# Reading a viral SUI1 homolog through nanobody substitutions

The target is the protein translation factor SUI1 homolog from Megamimivirinae. The site considered here spans helices and nearby loops, where lysines sit among hydrophobic side chains.

Target sequence: MLNRIIYDPFNDGLDTEQHFEKIHIKTKQRTKTKSITIIENIPEKIDLKLFLKKLKYTFHCSGSIQQNYDDDSKFIQLSGDHRELVKNFLIKNSIVKESNIVMHGY

Starting nanobody: AVQLQASGGGFVQPGGSLRLSCAASGFPFMLYSMGWFRQAPGKEREFVSYIRWLLGRTYYEDSVKGRFTISRDNSKNTVYLQMNSLRAEDTATYYCAAASYFEPYSRPESYDYWGQGTQVTVSS

This is the structural model for those sequences.
């Protein structure tokens, strides 16, 4: 038997449905040297506490779940500029496809 | 230290059932995707089943679909494999494995940690 080379026929690609609002990733400058990353419109079926734990573990940063006053929607805030890392994480973990991600705040 | 302790193997007749358990320690289990692999003597280790960390999405090798069910309990740091309608070809050492990142999940190289395995023998 040769080395097992398996094309993965089980890859349907995504943890979430393809028909939903885009995830927004943006940076905000808190000081001249400190910034934060904000992640909005995370699909409702995703456990935000678990997802935040994974991000903090993966990026070795602090973070919190915040709530918008206007509509009670929730978002994730991470210390530092992790926009590209968060985008790559979402794609590599098959959470959403790249076309469903909007990058802001350069 | 990381440990993955697989258990629940044994001898069973064709058509029987077994439930495998894999207890994890030494890493943040709830942040890892988990897989089951099996290896019969003289053969390469092959993919059986996989469960993702985030939403618990499950995947199965074609020959076990409908017969095997993977599940996880994050409060007990344990992954399970319920094996029903067992066949002689299911005889193997079953290994659990943990992955922190996206793969191909069917490749052993994608996994960070491995258990010692538990023997399943289906005798005709």
């Amino acid at each position: 038997m040769l080395n097992r080379i398996i094309y993965d026929p089980f890859n349907d690609g995504l943890d979430t449905e393809q028909h939903f609002e885009k995830i927004h990733i943006k940076t905000k400058q808190r000081t001249k040297t400190k910034s934060i990353t904000i992640i909005e419109n995370i699909p409702e079926k995703i456990d935000l506490k678990l997802f935040l734990k994974k991000l903090k573990y993966t990026f070795h940063c602090s973070g919190s779940i915040q709530q918008n006053y206007d509509d009670d929607s929730k978002f994730i805030q991470l210390s530092g500029d992790h926009r590209e890392l968060v985008k790559n994480f979402l794609i590599k973990n098959s959470i959403v496809k790249e076309s469903n991600i909007v990058m802001h705040g350069y | 230290a990381v440990q993955l302790q697989a258990s629940g193997g044994g001898f069973v007749q064709p058509g029987g059932s077994l439930r495998l358990s894999c207890a994890a320690s030494g890493f943040p289990f709830m942040l890892y995707s988990m897989g089951w692999f099996r290896q019969a003597p003289g053969k390469e280790r092959e993919f059986v089943s996989y469960i993702r960390w985030l939403l618990g999405r499950t995947y199965y090798e074609d020959s076990v679909k409908g017969r095997f069910t993977i599940s996880r309990d994050n409060s007990k740091n344990t992954v399970y494999l319920q094996m029903n309608s067992l066949r002689a070809e299911d005889t193997a050492t079953y290994y659990c494995a943990a992955a922190s990142y996206f793969e191909p999940y069917s490749r052993p190289e994608s996994y960070d940690y491995w258990g010692q395995g538990t023997q399943v023998t289906v005798s005709s």

Every structure and outcome here comes from comparing computed predictions, not from measurement. Residues are numbered sequentially along each chain, without an antibody numbering scheme.

The nanobody meets the target through three loops, CDR1, CDR2 and CDR3. Each mutant is built on and compared with the template, the best design so far, which changes only when a mutant improves on it.

## Tyrosine 32 to asparagine, leucine 54 to phenylalanine, arginine 57 to phenylalanine

In CDR1, Tyr32 packs against and hydrogen-bonds to target Tyr57. In CDR2, Leu54 contacts target Ile46, Phe51 and Ile95, while Arg57 forms a salt bridge with target Asp12. Does this mutant weaken or strengthen the association?

Result: It greatly weakens the predicted association. No reliable pose emerges. Lost aromatic packing, crowding or the missing salt bridge could each contribute.

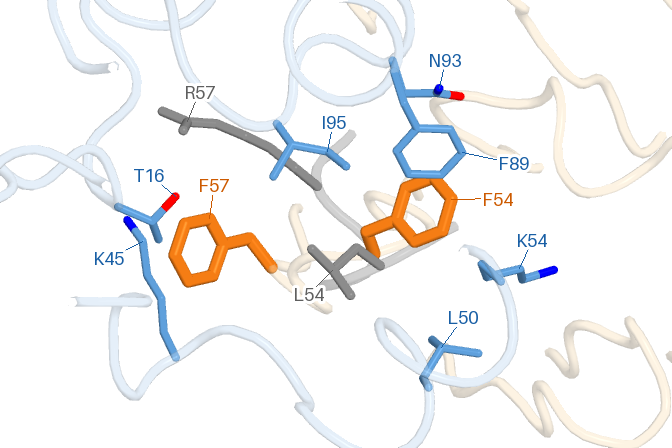
Leucine 54 and arginine 57 to phenylalanine, old side chains gray and new orange, with target residues including Lys45, Leu50 and Ile95 in blue. Each close-up shows one of several predicted models, with close polar atoms joined by dashes; the text counts only contacts that most of the models share.

## Proline 28 to phenylalanine, methionine 30 to tyrosine, serine 106 to lysine

CDR1's Pro28 and Met30 rest on target Tyr57 and Leu50 respectively, and CDR3's Ser106 grazes target Ile6. Do these substitutions improve binding?

Result: No, predicted binding is far worse. The mutant cannot be placed with confidence. Two new rings may crowd CDR1, but no single substitution can be blamed.

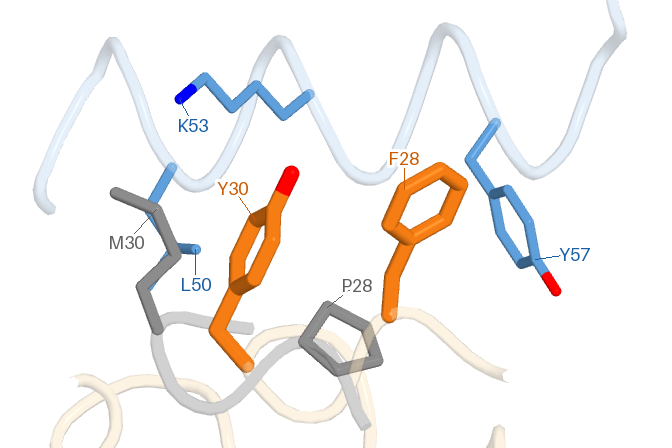
Methionine 30 to tyrosine and proline 28 to phenylalanine, with target Leu50, Lys53 and Tyr57.

## Tyrosine 101 to tryptophan

Tyr101 in CDR3 brushes target Asn88, Lys92 and Asn93. Would tryptophan make the nanobody worse or better at binding?

Result: Worse, by prediction. The pose is uncertain, so contacts offer no explanation, though the larger ring may be hard to accommodate.

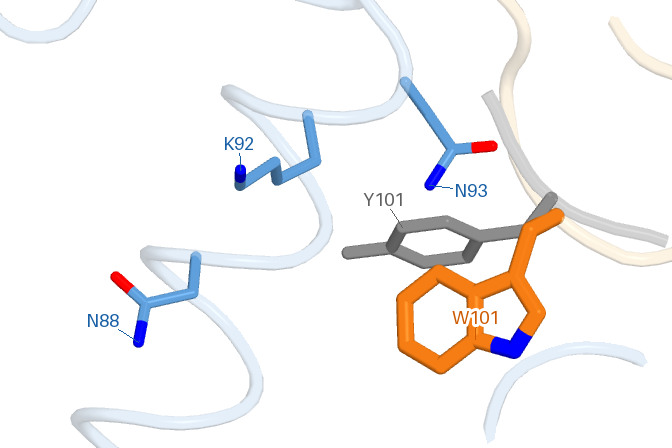
Tyrosine 101 to tryptophan, laid onto the template's pose, with target Asn88, Lys92 and Asn93.

## Phenylalanine 102 to aspartate

Phe102 in CDR3 lies against target Lys92 and Asn93. In your view, is aspartate a gain or a loss for binding?

Result: A large predicted gain, and this mutant becomes the template. The nanobody repositions, Asp102 keeps contact with target Asn93, and binder residues 102 and 103 both form backbone-to-backbone hydrogen bonds with target Lys92. A short acidic side chain plausibly suits this lysine's surroundings and lets the backbones approach.

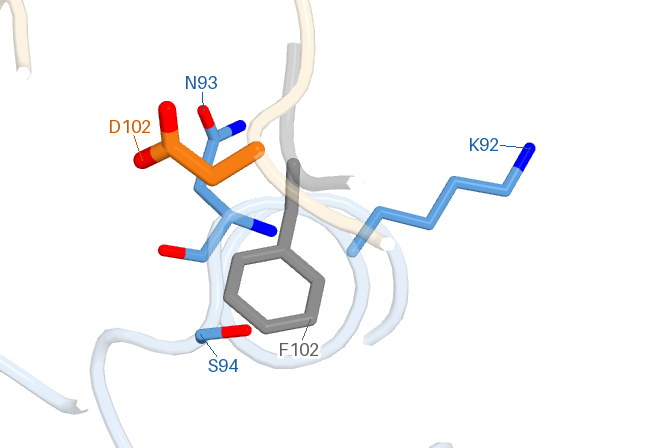
Phenylalanine 102 to aspartate, with target Lys92, Asn93 and Ser94.

## Leucine 55 to proline, aspartate 102 to phenylalanine, tyrosine 105 to serine

CDR2's Leu55 leans on target Lys45. In CDR3, Asp102 engages target Lys92 and Asn93, while Tyr105 has no lasting contact. Is this mutant worth pursuing?

Result: No, it is predicted to bind far worse, with no dependable pose. Undoing the favorable aspartate probably contributes, and proline may also distort CDR2.

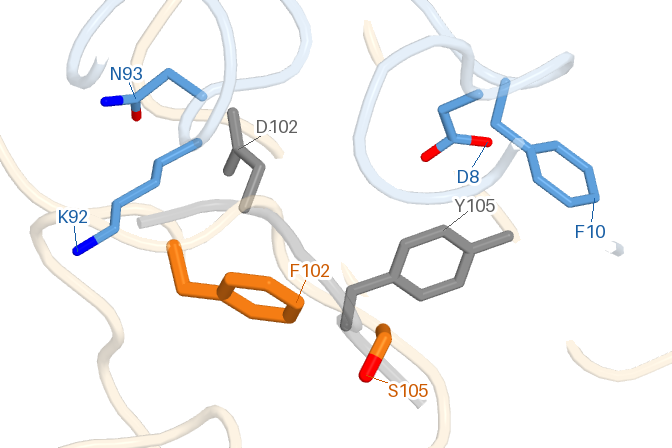
Aspartate 102 to phenylalanine and tyrosine 105 to serine, laid onto the template's pose, with target Asp8, Phe10, Lys92 and Asn93.

## Aspartate 102 to glutamate

Binder Asp102 pairs its backbone with that of target Lys92 and touches target Asn93. Would you expect a longer acid to loosen the hold?

Result: Yes, the modelled hold loosens. Glu102 still meets target Asn93, but the pose moves and both backbone bonds to target Lys92 disappear. With charge unchanged, length appears to matter.

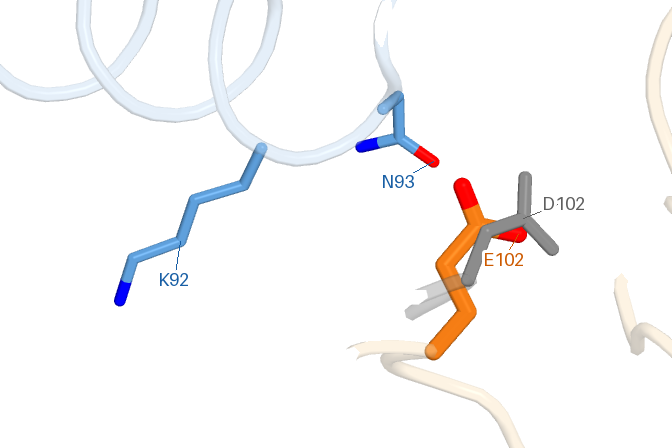
Aspartate 102 to glutamate, with target Lys92 and Asn93.

## Proline 28 to lysine

Pro28 in CDR1 sits against target Tyr57. Does lysine weaken or strengthen the association?

Result: It weakens the computed association. Lys28 still contacts that tyrosine, so the cost may lie in losing proline's restraint on the loop.

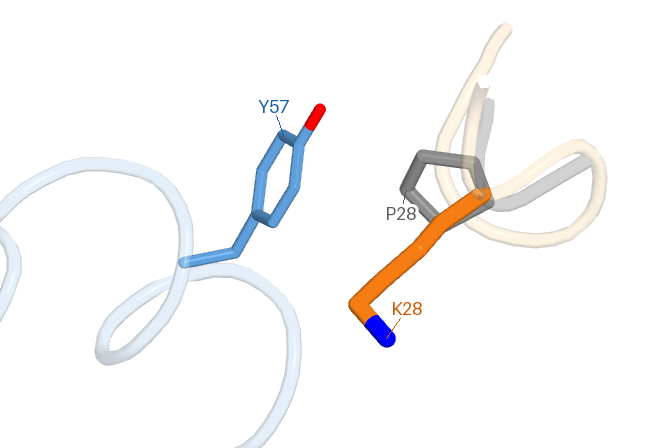
Proline 28 to lysine, with target Tyr57.

## Leucine 31 to glycine

Leu31 in CDR1 nestles among target Lys53, Lys54 and Tyr57, and its backbone hydrogen-bonds to that Lys54. Does glycine improve binding?

Result: No, predicted binding becomes much worse, and no trustworthy pose remains. Glycine removes the side chain and adds flexibility, probably sacrificing packing against the tyrosine ring and the lysines' hydrocarbon stems.

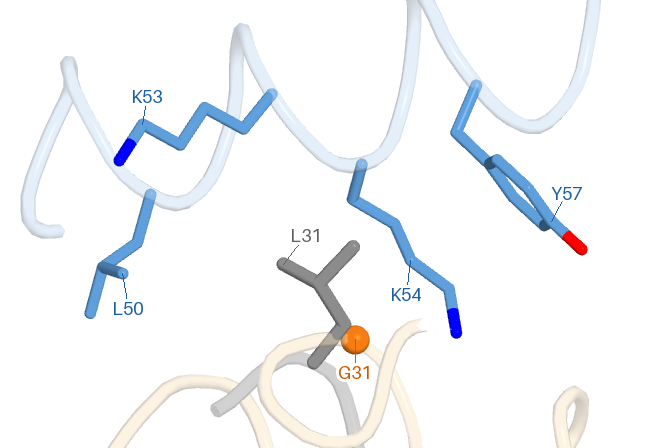
Leucine 31 to glycine, with target Leu50, Lys53, Lys54 and Tyr57.

## Proline 28 to alanine

Binder Pro28 presents its ring to target Tyr57. Hypothetically, would a small alanine make binding worse or better?

Result: Worse, in the prediction. Ala28 keeps the contact, and binder Arg52 gains one with target Phe10. These contacts do not explain the decline, which again suggests a role for proline's rigidity.

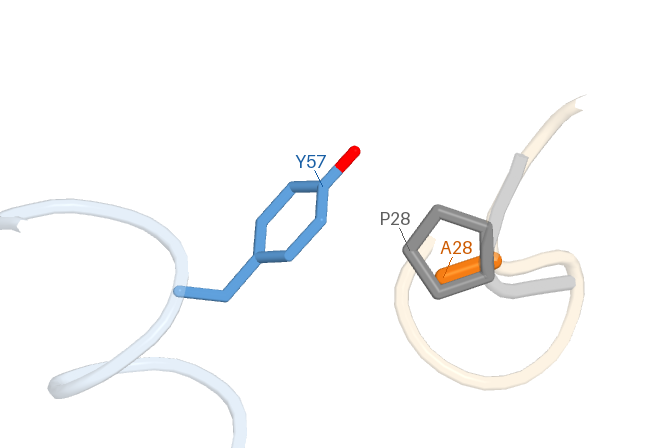
Proline 28 to alanine, with target Tyr57.

## Tryptophan 53 to tyrosine, leucine 55 to arginine, tyrosine 101 to tryptophan

CDR2's Trp53 spans target Leu50, Phe51, Lys54, Phe89 and Asn93, hydrogen-bonding to the last. Binder Leu55 touches target Lys45, and binder Tyr101 now rests on target Lys92. Would you call this mutant a gain or a loss?

Result: A heavy loss in predicted binding, with an unresolved pose. Tyrosine may underfill tryptophan's space and arginine may repel target Lys45, while tryptophan at 101 was unfavorable alone on the starting design.

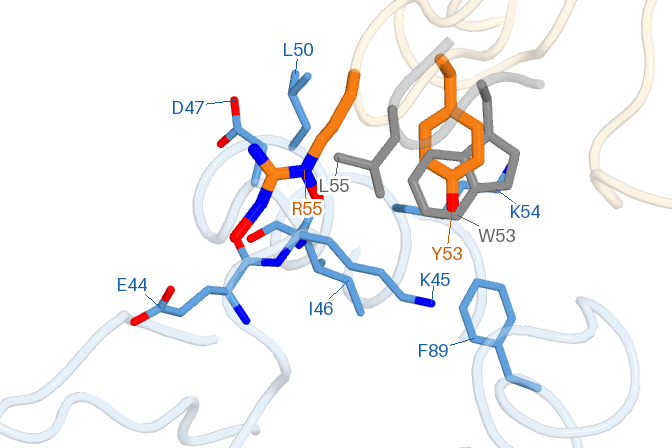
Tryptophan 53 to tyrosine and leucine 55 to arginine, with target residues including Lys45, Leu50, Lys54 and Phe89.

## Tryptophan 53 to aspartate, leucine 55 to isoleucine, glutamate 103 to tryptophan

Binder Trp53 covers the patch around target Phe51 and Phe89, binder Leu55 meets target Lys45, and CDR3's Glu103 packs and pairs backbones with target Lys92. Is this combination worth pursuing?

Result: No, it is expected to bind far worse, and its placement is uncertain. Putting a charge on a hydrophobic patch is a likely cost, although the three effects cannot be separated.

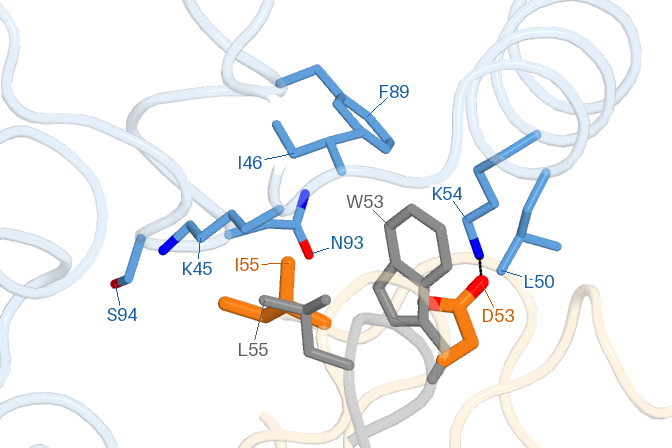
Tryptophan 53 to aspartate and leucine 55 to isoleucine, with target residues including Lys45, Leu50, Phe89 and Asn93.

## Arginine 57 to serine

In this template, CDR2's Arg57 only skims target Phe10. Would you expect serine to loosen the hold?

Result: No, the predicted hold tightens, and this mutant becomes the template. Ser57 merely grazes target Asp12, so contacts explain little. Shedding a positive charge near a lysine-rich site may help.

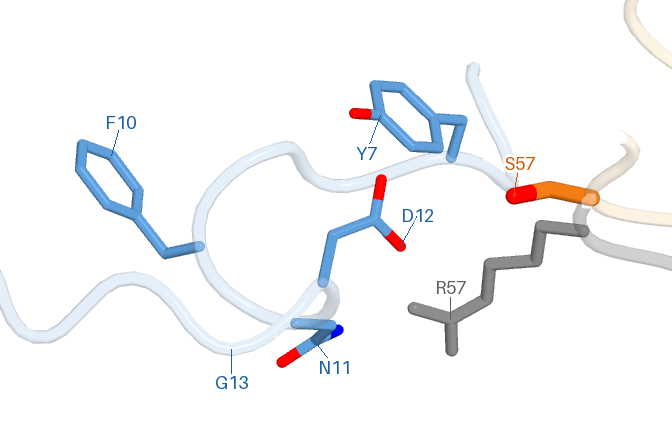
Arginine 57 to serine, with target residues including Tyr7, Phe10 and Asp12.

## Proline 28 to phenylalanine

Binder Pro28 still lies on target Tyr57. Does an aromatic replacement weaken or strengthen the association?

Result: It weakens the modelled association. Phe28 retains the contact, binder Arg52 gains a hydrogen bond to the backbone of target Ser94, and binder Leu55 loses a contact with target Asp12. An aromatic ring apparently cannot replace proline's backbone constraint.

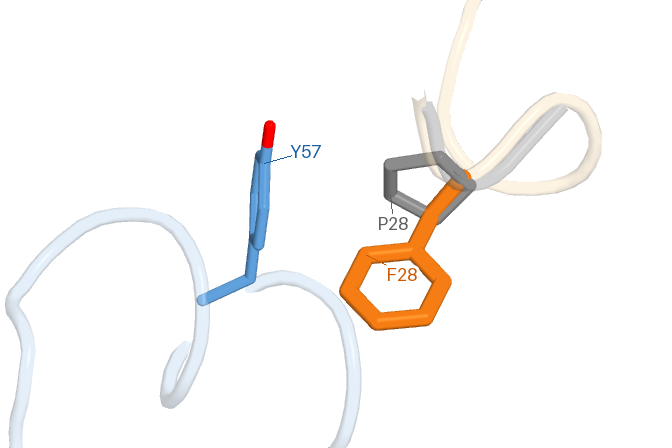
Proline 28 to phenylalanine, with target Tyr57.

## Aspartate 102 to serine

In the current template, binder Asp102 packs against target Asn93. Does serine improve binding?

Result: No, predicted binding worsens. Ser102 just brushes target Lys92, while binder Leu54 gains target Phe51 and binder Leu55 loses target Asp12. Smallness alone seems insufficient, so aspartate's charge or shape probably contributes.

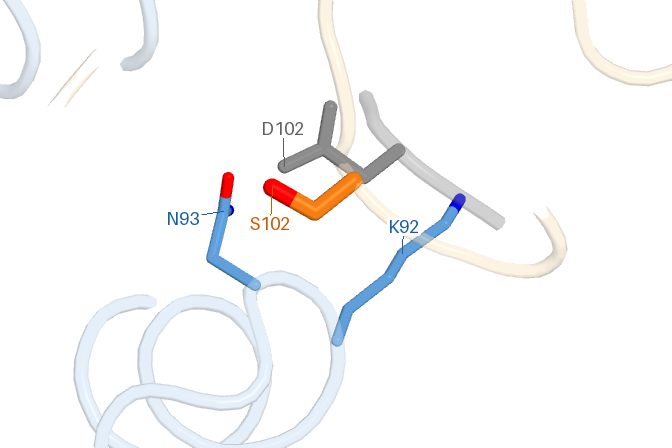
Aspartate 102 to serine, with target Lys92 and Asn93.

## Serine 57 to tyrosine

Binder Ser57 makes a glancing contact with target Asp12. Would tyrosine make binding worse or better?

Result: Neither, as predicted binding is about the same, and serine stays. The new tyrosine grazes target Lys45 in an altered pose, where binder Trp53 gains packing with target Asn93 and binder Leu55 leaves target Asp12. This peripheral position seems to tolerate uncharged side chains of quite different sizes.

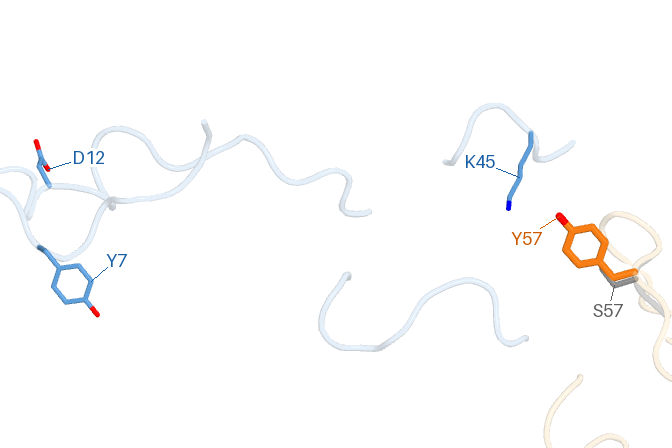
Serine 57 to tyrosine, with target Tyr7, Asp12 and Lys45.

## Aspartate 102 to phenylalanine

Binder Asp102 rests against target Asn93. With serine now at binder position 57, is phenylalanine a gain or a loss?

Result: A large loss in computed binding. The pose changes, Phe102 scarcely reaches target Lys92 and Asn93, and binder Glu103 loses a hydrogen bond to target Ser94. The bulky ring probably keeps CDR3 from settling closely.

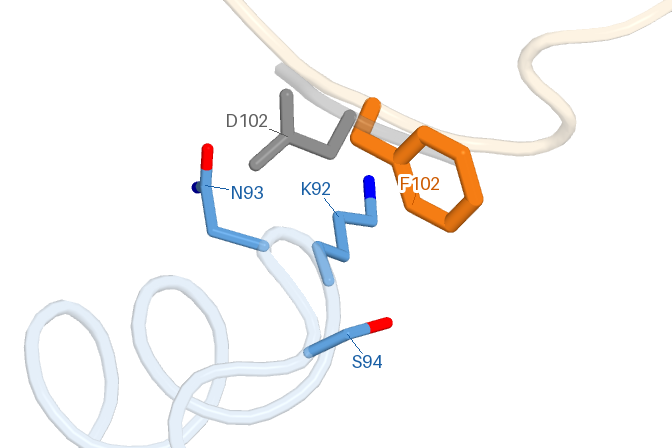
Aspartate 102 to phenylalanine, with target Lys92, Asn93 and Ser94.

## Arginine 52 to glycine

Arg52 in CDR2 hydrogen-bonds to the backbone of target Asn93. Is the glycine mutant worth pursuing?

Result: Not for binding, which is predicted to be roughly unchanged, so the template stays. Gly52 makes no stable contact, and binder Leu55 loses target Asp12. As the pose adjusts, however, binder Trp53 gains target Asn93 and binder Leu54 gains target Leu50 and Phe51. That packing may offset the lost bond.

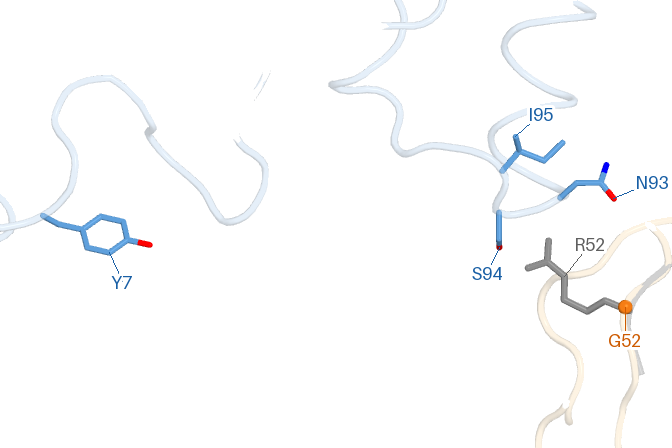
Arginine 52 to glycine, with target Tyr7, Asn93, Ser94 and Ile95.

## Leucine 31 to glutamine

Binder Leu31 fits against target Lys53, Lys54 and Tyr57. Would you expect a polar side chain of similar size to loosen the hold?

Result: Yes, the predicted hold loosens greatly. Gln31 keeps the backbone bond and most of the packing but loses target Lys53, and binder Tyr32 loses both its packing and its hydrogen bond with target Tyr57. Leucine's hydrophobic bulk seems to support its neighbor as well.

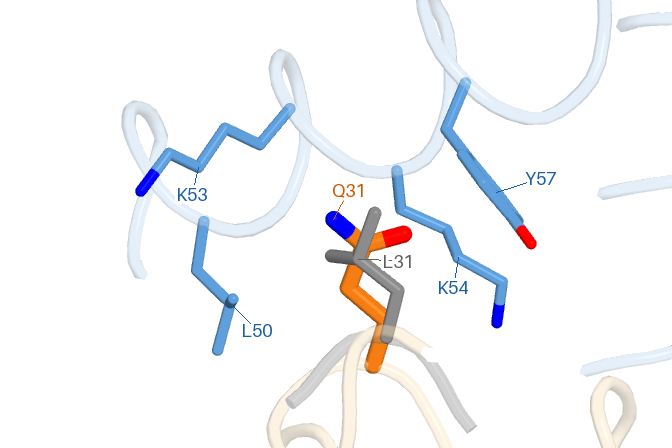
Leucine 31 to glutamine, with target Leu50, Lys53, Lys54 and Tyr57.

## Methionine 30 to glutamate, arginine 52 to serine, proline 104 to glycine

CDR1's Met30 touches target Leu50, CDR2's Arg52 bonds to the backbone of target Asn93, and CDR3's Pro104 has no persistent contact. Does this mutant weaken or strengthen the association?

Result: It strengthens the predicted association, and all three substitutions enter the template. Glu30 keeps target Leu50 and adds a salt bridge to target Lys53, while Ser52 and Gly104 make no consistent contact.

In the shifted pose, binder Trp53, Leu54 and Glu103 gain packing with target Asn93, Phe51 and Lys92 respectively. Binder Leu55 loses target Asp12, and binder Glu103 loses its bond to target Ser94. The salt bridge is a plausible contributor, but no mutant isolates it.

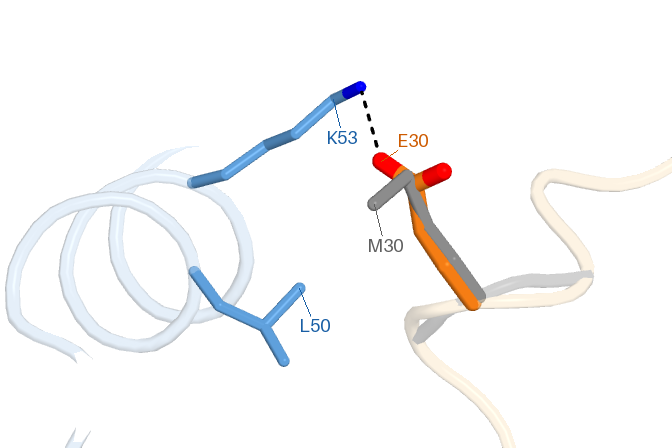
Methionine 30 to glutamate, with target Leu50 and Lys53.

## What this target wants from a binder

The best design carries methionine 30 to glutamate, arginine 52 to serine, arginine 57 to serine, phenylalanine 102 to aspartate and proline 104 to glycine. It is predicted to bind far better than the starting nanobody, through a confidently modelled interface.

Final sequence: AVQLQASGGGFVQPGGSLRLSCAASGFPFELYSMGWFRQAPGKEREFVSYISWLLGSTYYEDSVKGRFTISRDNSKNTVYLQMNSLRAEDTATYYCAAASYDEGYSRPESYDYWGQGTQVTVSS

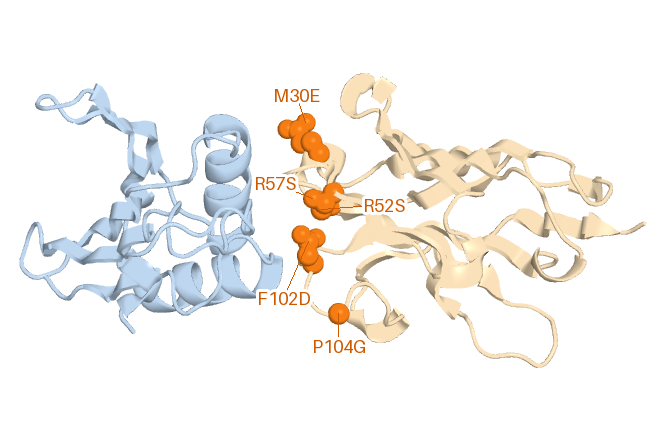
The whole final complex, target pale blue and binder pale orange, with side chains that differ from the start as orange spheres.

In CDR1, the predictions favor rigid proline at 28 and hydrophobic leucine at 31, which join binder Tyr32 around target Tyr57. Glutamate at 30 complements target Lys53, though its support comes from a combined mutant.

In CDR2, the favored design covers target Ile46, Leu50, Phe51, Phe89 and Ile95 with the large hydrophobic side chains of binder Trp53 and Leu54, while binder Leu55 meets target Lys45. These positions change only in combinations, so their individual importance is inferred from contacts. Neither arginine, at 52 or 57, appears necessary.

In CDR3, the predictions favor a short acid at 102, with the loop's backbone close to target Lys92. Glutamate, serine and especially phenylalanine fare worse there. They also argue against tryptophan at 101, against replacing proline at 28, and strongly against glycine or glutamine at 31.